The surface that the binder came to cover was made of two stretches of beta strand, with neighbouring loops and short helical segments, where hydrophobic side chains lay among polar and charged ones. It belonged to the small heat shock protein (sHSP) domain of Inactive protein RESTRICTED TEV MOVEMENT 2 from Arabidopsis thaliana. Nothing here was measured; all structures and binding outcomes were predictions.

The target sequence was: VQYEDFVPKSEWKDQPEATILNIDLTGFAKEQMKVTYVHSSKMIRVTGERPLANRKWSRFNEVFTVPQNCLVDKIHGSFKNNVLTITMPKETITKVAYLPETSRTEAA

The starting design, a 65-residue minibinder, was: QEEEILALFRNLPDGYFYIEYRDPDNDSYYYRLYEEDDDRYLVFYRRNGRWYYYYIDRDGNIIEQ

A model of the two together, with the target as the first chain:
Amino acid sequence: VQYEDFVPKSEWKDQPEATILNIDLTGFAKEQMKVTYVHSSKMIRVTGERPLANRKWSRFNEVFTVPQNCLVDKIHGSFKNNVLTITMPKETITKVAYLPETSRTEAA
Amino acid sequence: QEEEILALFRNLPDGYFYIEYRDPDNDSYYYRLYEEDDDRYLVFYRRNGRWYYYYIDRDGNIIEQ
């Protein structure tokens, strides 16, 4: 069995509420890939493999550093239209709003 | 029971994908899936060779089933 290493195209998008990572995985099914968040290194590893012709396989193994301002417990993913989207919500700094009777919360 | 939980991973709706979380310091791992319609995460974890699950809200609080 012969493996061909494949590097998928990826794109980061920075939005006010979240950091978005889009990975073009045309040719792969969602059952052929795995997304792992590694707590110790704060990284997301995306791996996968699929068969090609004549005992060849295409595989990928990519690592992405999660930005420091992300709520790692709220990271989620979706796979639609051949694009794996990993959404990394940002920590929100809430302005002090109206204070009818809330405990005072100074700027975080 | 393990086969049933793994089949749920394989039969997720289109547009949904799980993320495996690994914590090597505690030799533990779990799977998390965000469910937009219910605004919650479905968490699967393995203990002593068995799979268990629970739900958490966006703030990380466990939701009683």

Each variant was made from the best design so far, called the baseline, and compared with it. Mutations were always in the binder.

Variant R32Y behaved in the prediction as a compromised binder and was dropped. It exchanged a positive charge on the second strand for an aromatic ring. Neither it nor the starting design could be placed reliably on the target, so no contact explained the decline.

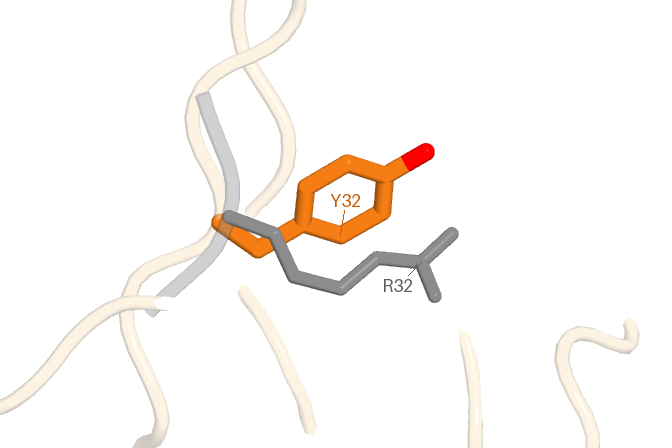
R32Y, with the old binder laid onto the new pose, the old side chain gray and the new one orange; target residues, blue in close-ups, were too distant to draw. In every panel, a dashed line is a polar contact in that particular model; the description keeps to bonds found in a majority of the models.

The F17L/I19L variant showed poorer predicted binding and was set aside. Both positions, one in a loop and one on the first strand, stayed hydrophobic but changed shape. The binding mode remained uncertain, and the two effects could not be separated.

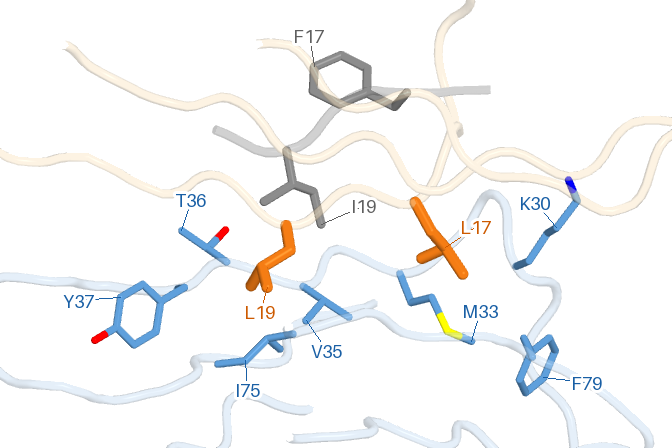
F17L and I19L, with the old binder laid onto the new pose, near target K30, M33, V35, I75 and F79.

The predicted effect of E20Q was stronger binding, and this variant became the baseline. A well-defined complex now appeared. On the binder's first strand, Q20 made backbone hydrogen bonds to the backbone of target V35 and Y37, as neighbouring strands do in a sheet. Its side chain lay against target K34 and T36 and hydrogen-bonded to both. Glutamine resembles glutamate in size, but it is neutral and can donate hydrogen bonds, which probably suited this close approach.

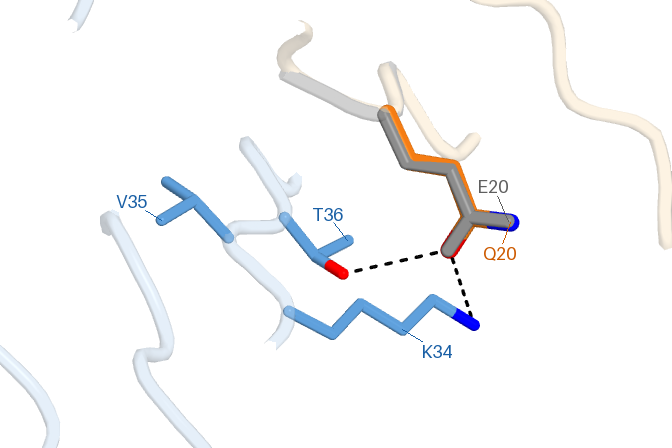
E20Q beside target K34, V35 and T36.

Modelled engagement of the target by the P13E variant waned sharply, so proline stayed. P13 had only grazed target K30, yet with glutamate the binder lost its defined placement. Proline restricts the backbone and may have held this loop in a useful shape.

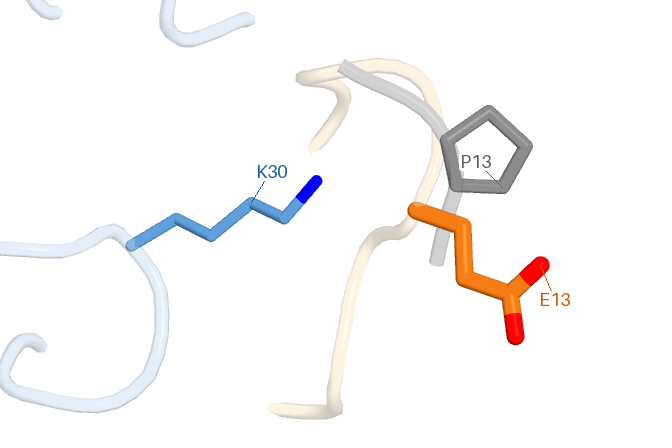
P13E beside target K30.

Binding-wise, the E4A variant was predicted to be slightly improved, and it was carried forward. Neither residue at this first-helix position made a lasting contact with the target. Elsewhere, binder R22 settled against target T36, but the contacts gave no direct reason for the small gain.

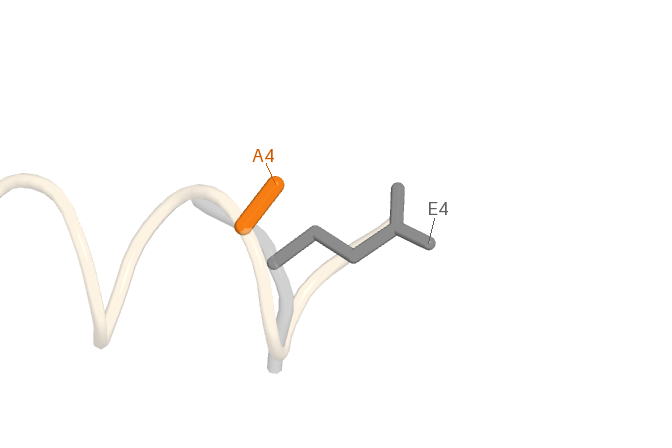
E4A, with no target residue near enough to draw.

Against the target, the L6R/Y18F/R22F form was computed to perform worse than the baseline and was discarded. Helix position 6 made no persistent contact, and loop position 18 only brushed target V35 with either ring. On the first strand, F22 kept the backbone pairing with target Y37 and H39 and removed a positive charge near target K34, but gave up packing on target T36. Binder R10, I19 and Y30 also lost contacts with target E31, I75 and H39, respectively. No single mutation could be blamed.

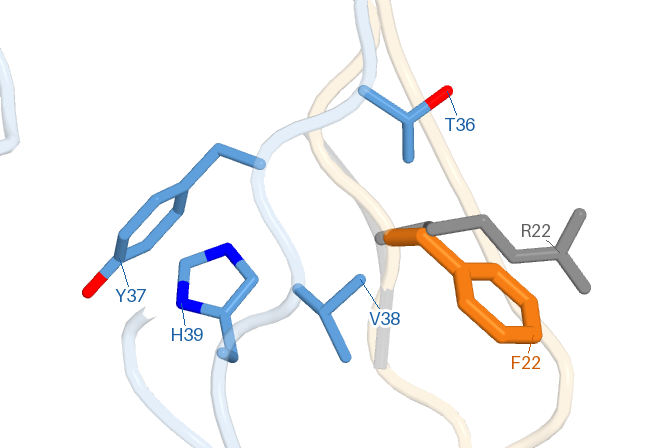
R22F beside target T36, Y37, V38 and H39.

Variant R32V/R58E behaved in the model as a binder roughly equivalent to the baseline, which stayed in place. R32 had rested on target D73 and hydrogen-bonded to its backbone, whereas valine did neither. Loop position 58 bonded to target K74 through its own backbone, so that contact survived the charge reversal. The R32 contacts seemed either dispensable or offset by other changes.

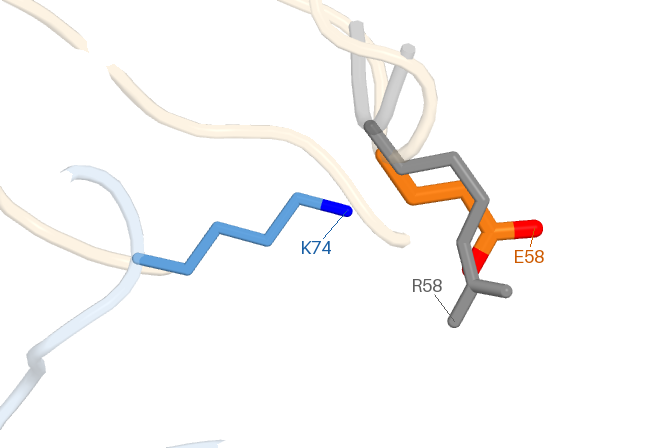
R58E beside target K74.

The F17Y variant showed poorer computed binding and was not kept. From its loop, F17 had nestled among target K30, M33, V35, G77, S78 and L84. Tyrosine retained these neighbours and added hydrogen bonds to the backbone of target K30, M33 and K34. Farther along, however, binder R22, P24 and Y30 lost contacts with target T36, V38 and H39, respectively. Making room for the hydroxyl may have shifted the binder, costing more than the new bonds returned.

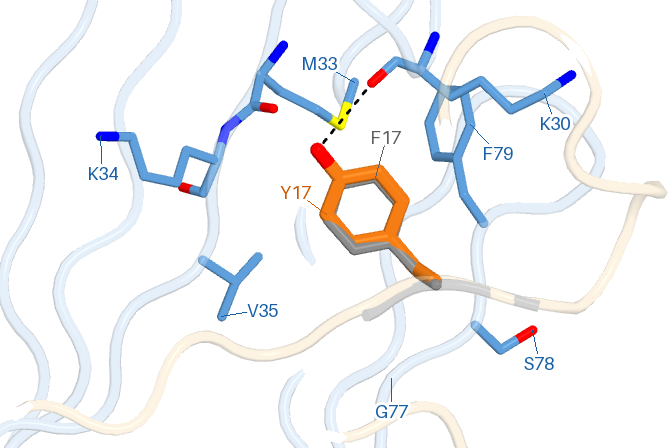
F17Y among target K30, M33, K34, V35, G77, S78 and F79.

The expected effect of Q20R was weaker binding, so glutamine remained. Q20 had bonded to target K34 and T36 while pairing with the target strand, but arginine left no dependable complex. A longer, positive side chain beside target K34 plausibly brought crowding or repulsion.

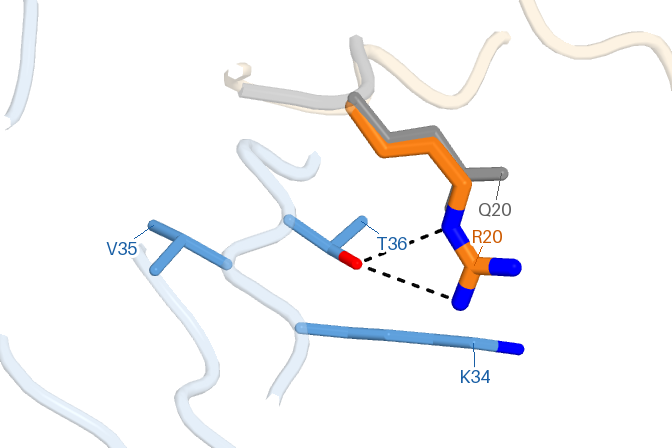
Q20R beside target K34, V35 and T36.

Predicted engagement of the target by the Q20E variant fell steeply, and the reversion was rejected. The strand pairing and side-chain bonds of Q20 again gave way to an uncertain placement. Glutamate might have seemed a natural partner for target K34, but both charges had now fared worse than the neutral amide, perhaps because partly burying a charge here was costly.

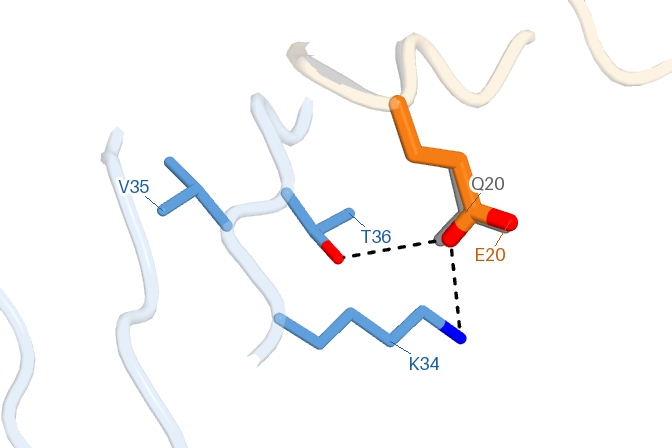
Q20E beside target K34, V35 and T36.

In modelled binding, the F9Q/R22F/I56R variant was improved, and it became the baseline. In the helix, F9 had scarcely reached target K30, whereas Q9 lay against target K30 and E31 and bonded to the lysine through its backbone. A polar side chain plausibly suited this charged patch. F22 preserved the strand pairing while removing the like charge near target K34, and R56, on the fourth strand, had no stable partner. Binder R32 also gained a salt bridge to target D73. Since R22F had already appeared in a losing combination, credit belonged only to the set.

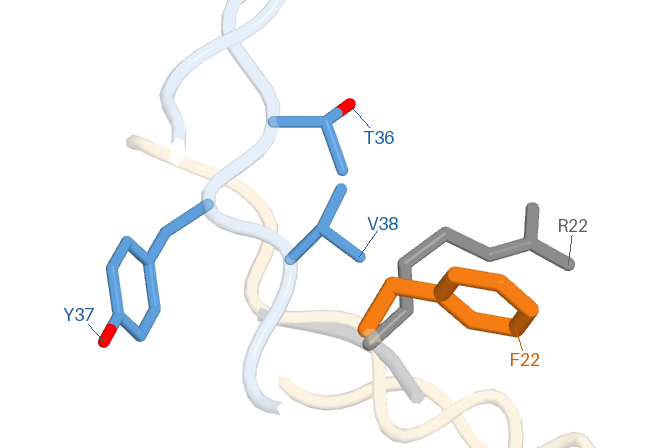
R22F beside target T36, Y37 and V38.

Against the target, the Q1N/L6R/D39G form was predicted to perform far worse than the baseline and was dropped. Binder Q1 and D39 had made no regular contact, and L6 had only skimmed target E31, so the contacts did not explain why the complex became uncertain. Glycine generally favours strands poorly and might have destabilised the binder's third strand.

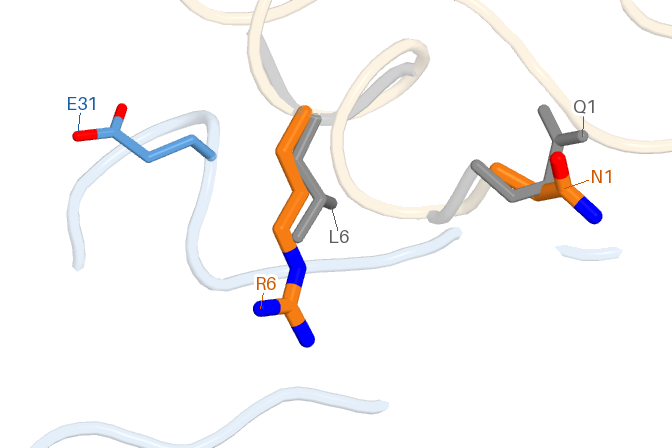
L6R and Q1N, with target E31.

Variant P13N/I19H/F22Q behaved computationally as a severely compromised binder and was also discarded. P13 had bonded through its backbone to target K30, I19 had sat against target V35, I75, H76 and G77, and F22 had paired with the target strand. No reliable arrangement remained. A looser loop or a polar histidine in a largely hydrophobic site could have contributed, though neither was tested alone.

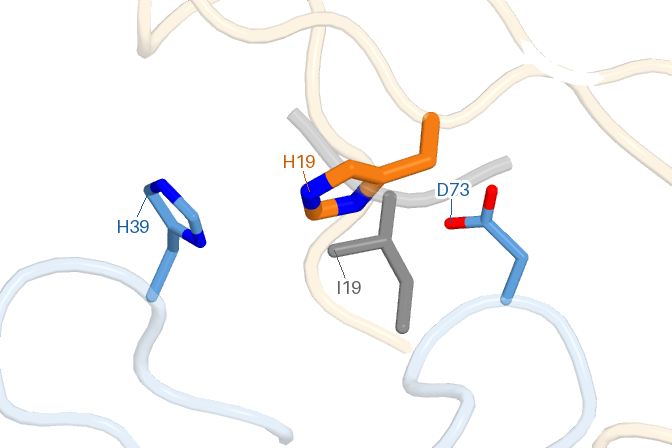
I19H, with the old binder laid onto the new pose, and target H39 and D73.

The Q20E/Y21R/P24D variant showed much poorer predicted binding, leaving the baseline unchanged. On the first strand, Y21 had leaned on target Y37 and hydrogen-bonded to the backbone of target V72 and I75, while loop residue P24 had covered target V38 and S40. With charges at all three positions, the binder had no convincing placement. Q20E had been very damaging alone, so the result said little about the other two mutations.

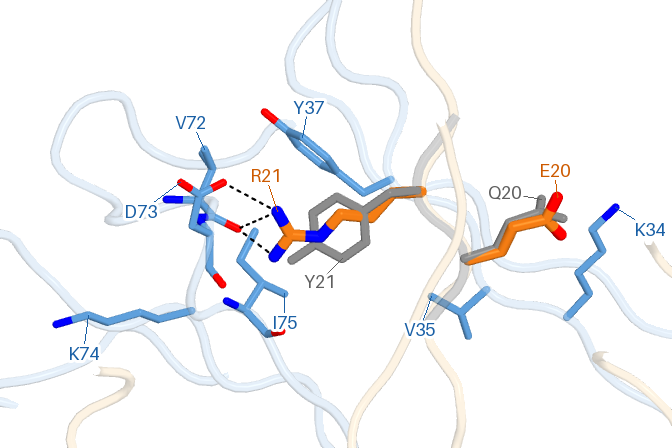
Y21R and Q20E among target K34, V35, Y37, V72 and I75.

The predicted effect of L6R/R32V/R58E was neither stronger nor weaker binding, and the set was not adopted. R6, like leucine, only grazed target E31. V32 surrendered the arginine's salt bridge and hydrogen bond to target D73 and just reached target I75. In possible compensation, binder R56 took up contact with target D73, while binder E58 and E2 formed salt bridges with target K74 and K34, respectively.

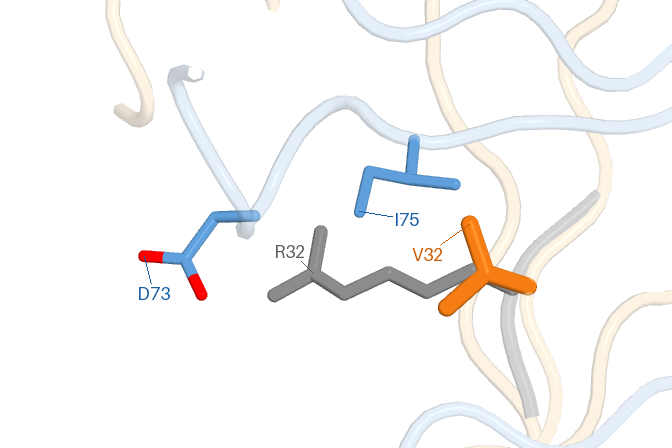
R32V beside target D73 and I75.

Computed engagement of the target by the L6R/Y18F/R32V variant intensified, making it the baseline. Position 6 still brushed target E31, and neither ring at position 18 held a target contact. As V32 let go of target D73, binder R56 again bonded to that residue's backbone. This variant differed from the previous one only in carrying F18 and retaining R58, which pointed to one or both of those differences, although the contacts did not reveal why.

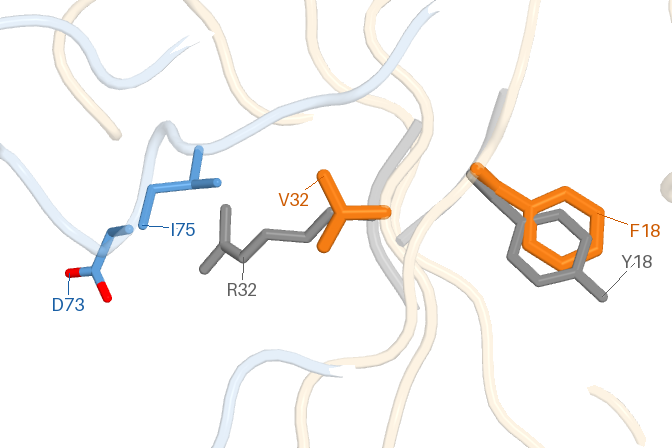
R32V and Y18F, with target D73 and I75.

Binding-wise, the Q1N/D23N variant was slightly improved in the prediction, and both mutations were kept. The terminal residue still had no lasting partner, and first-strand position 23 touched target H39 only lightly before and after. Removing a charge near the paired strands may have helped, but no new contact accounted for the gain.

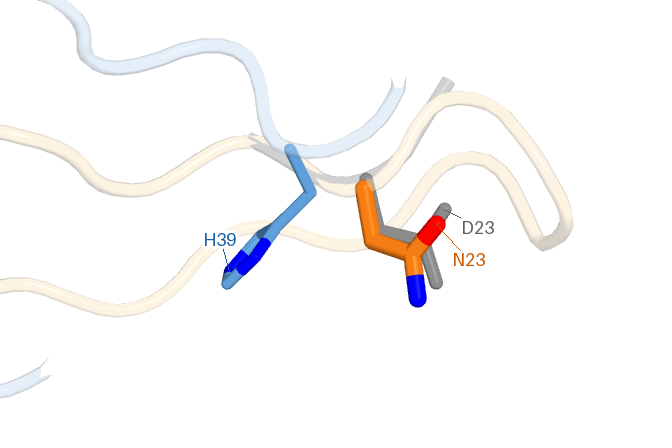
D23N beside target H39.

That variant was the best overall, with a confidently modelled interface and far better predicted binding than the start. It carried Q1N, E4A, L6R, F9Q, Y18F, E20Q, R22F, D23N, R32V and I56R.

Its sequence was: NEEAIRALQRNLPDGYFFIQYFNPDNDSYYYVLYEEDDDRYLVFYRRNGRWYYYYRDRDGNIIEQ

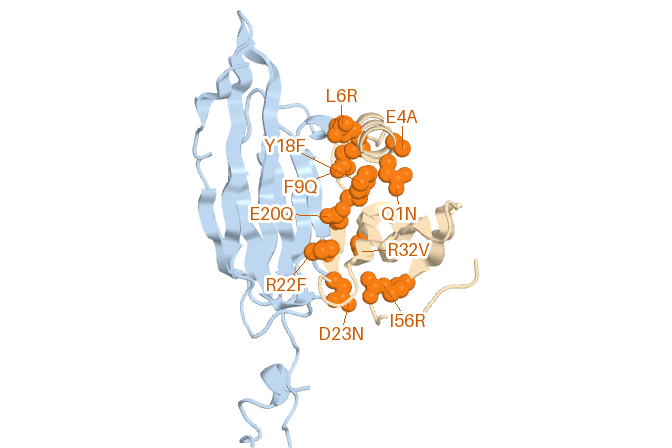
The final complex, with the target pale blue, the binder pale orange and side chains that differed from the start as orange spheres.

Above all, the predictions favoured a binder strand whose positions 20 and 22 paired with the backbone of target V35, Y37 and H39. Position 20 did best as neutral glutamine, bonding to target T36, while position 22 accommodated phenylalanine against target V38. Hydrophobic packing came from binder F17 among target M33, V35, F79 and L84, and from binder I19 against target V35 and I75. Binder Y21 supplied both a ring against target Y37 and a hydroxyl for the target's loop backbone. At the rim, the favoured design set polar helix residues Q9 and R10 against the charged patch of target K30 and E31, kept proline at 13, and managed without arginine at 32. The predictions argued against either charge at 20, glutamate at 13 and tyrosine at 17, and, less certainly because the mutations came in groups, against replacing binder I19 or Y21 or putting glycine in the third strand.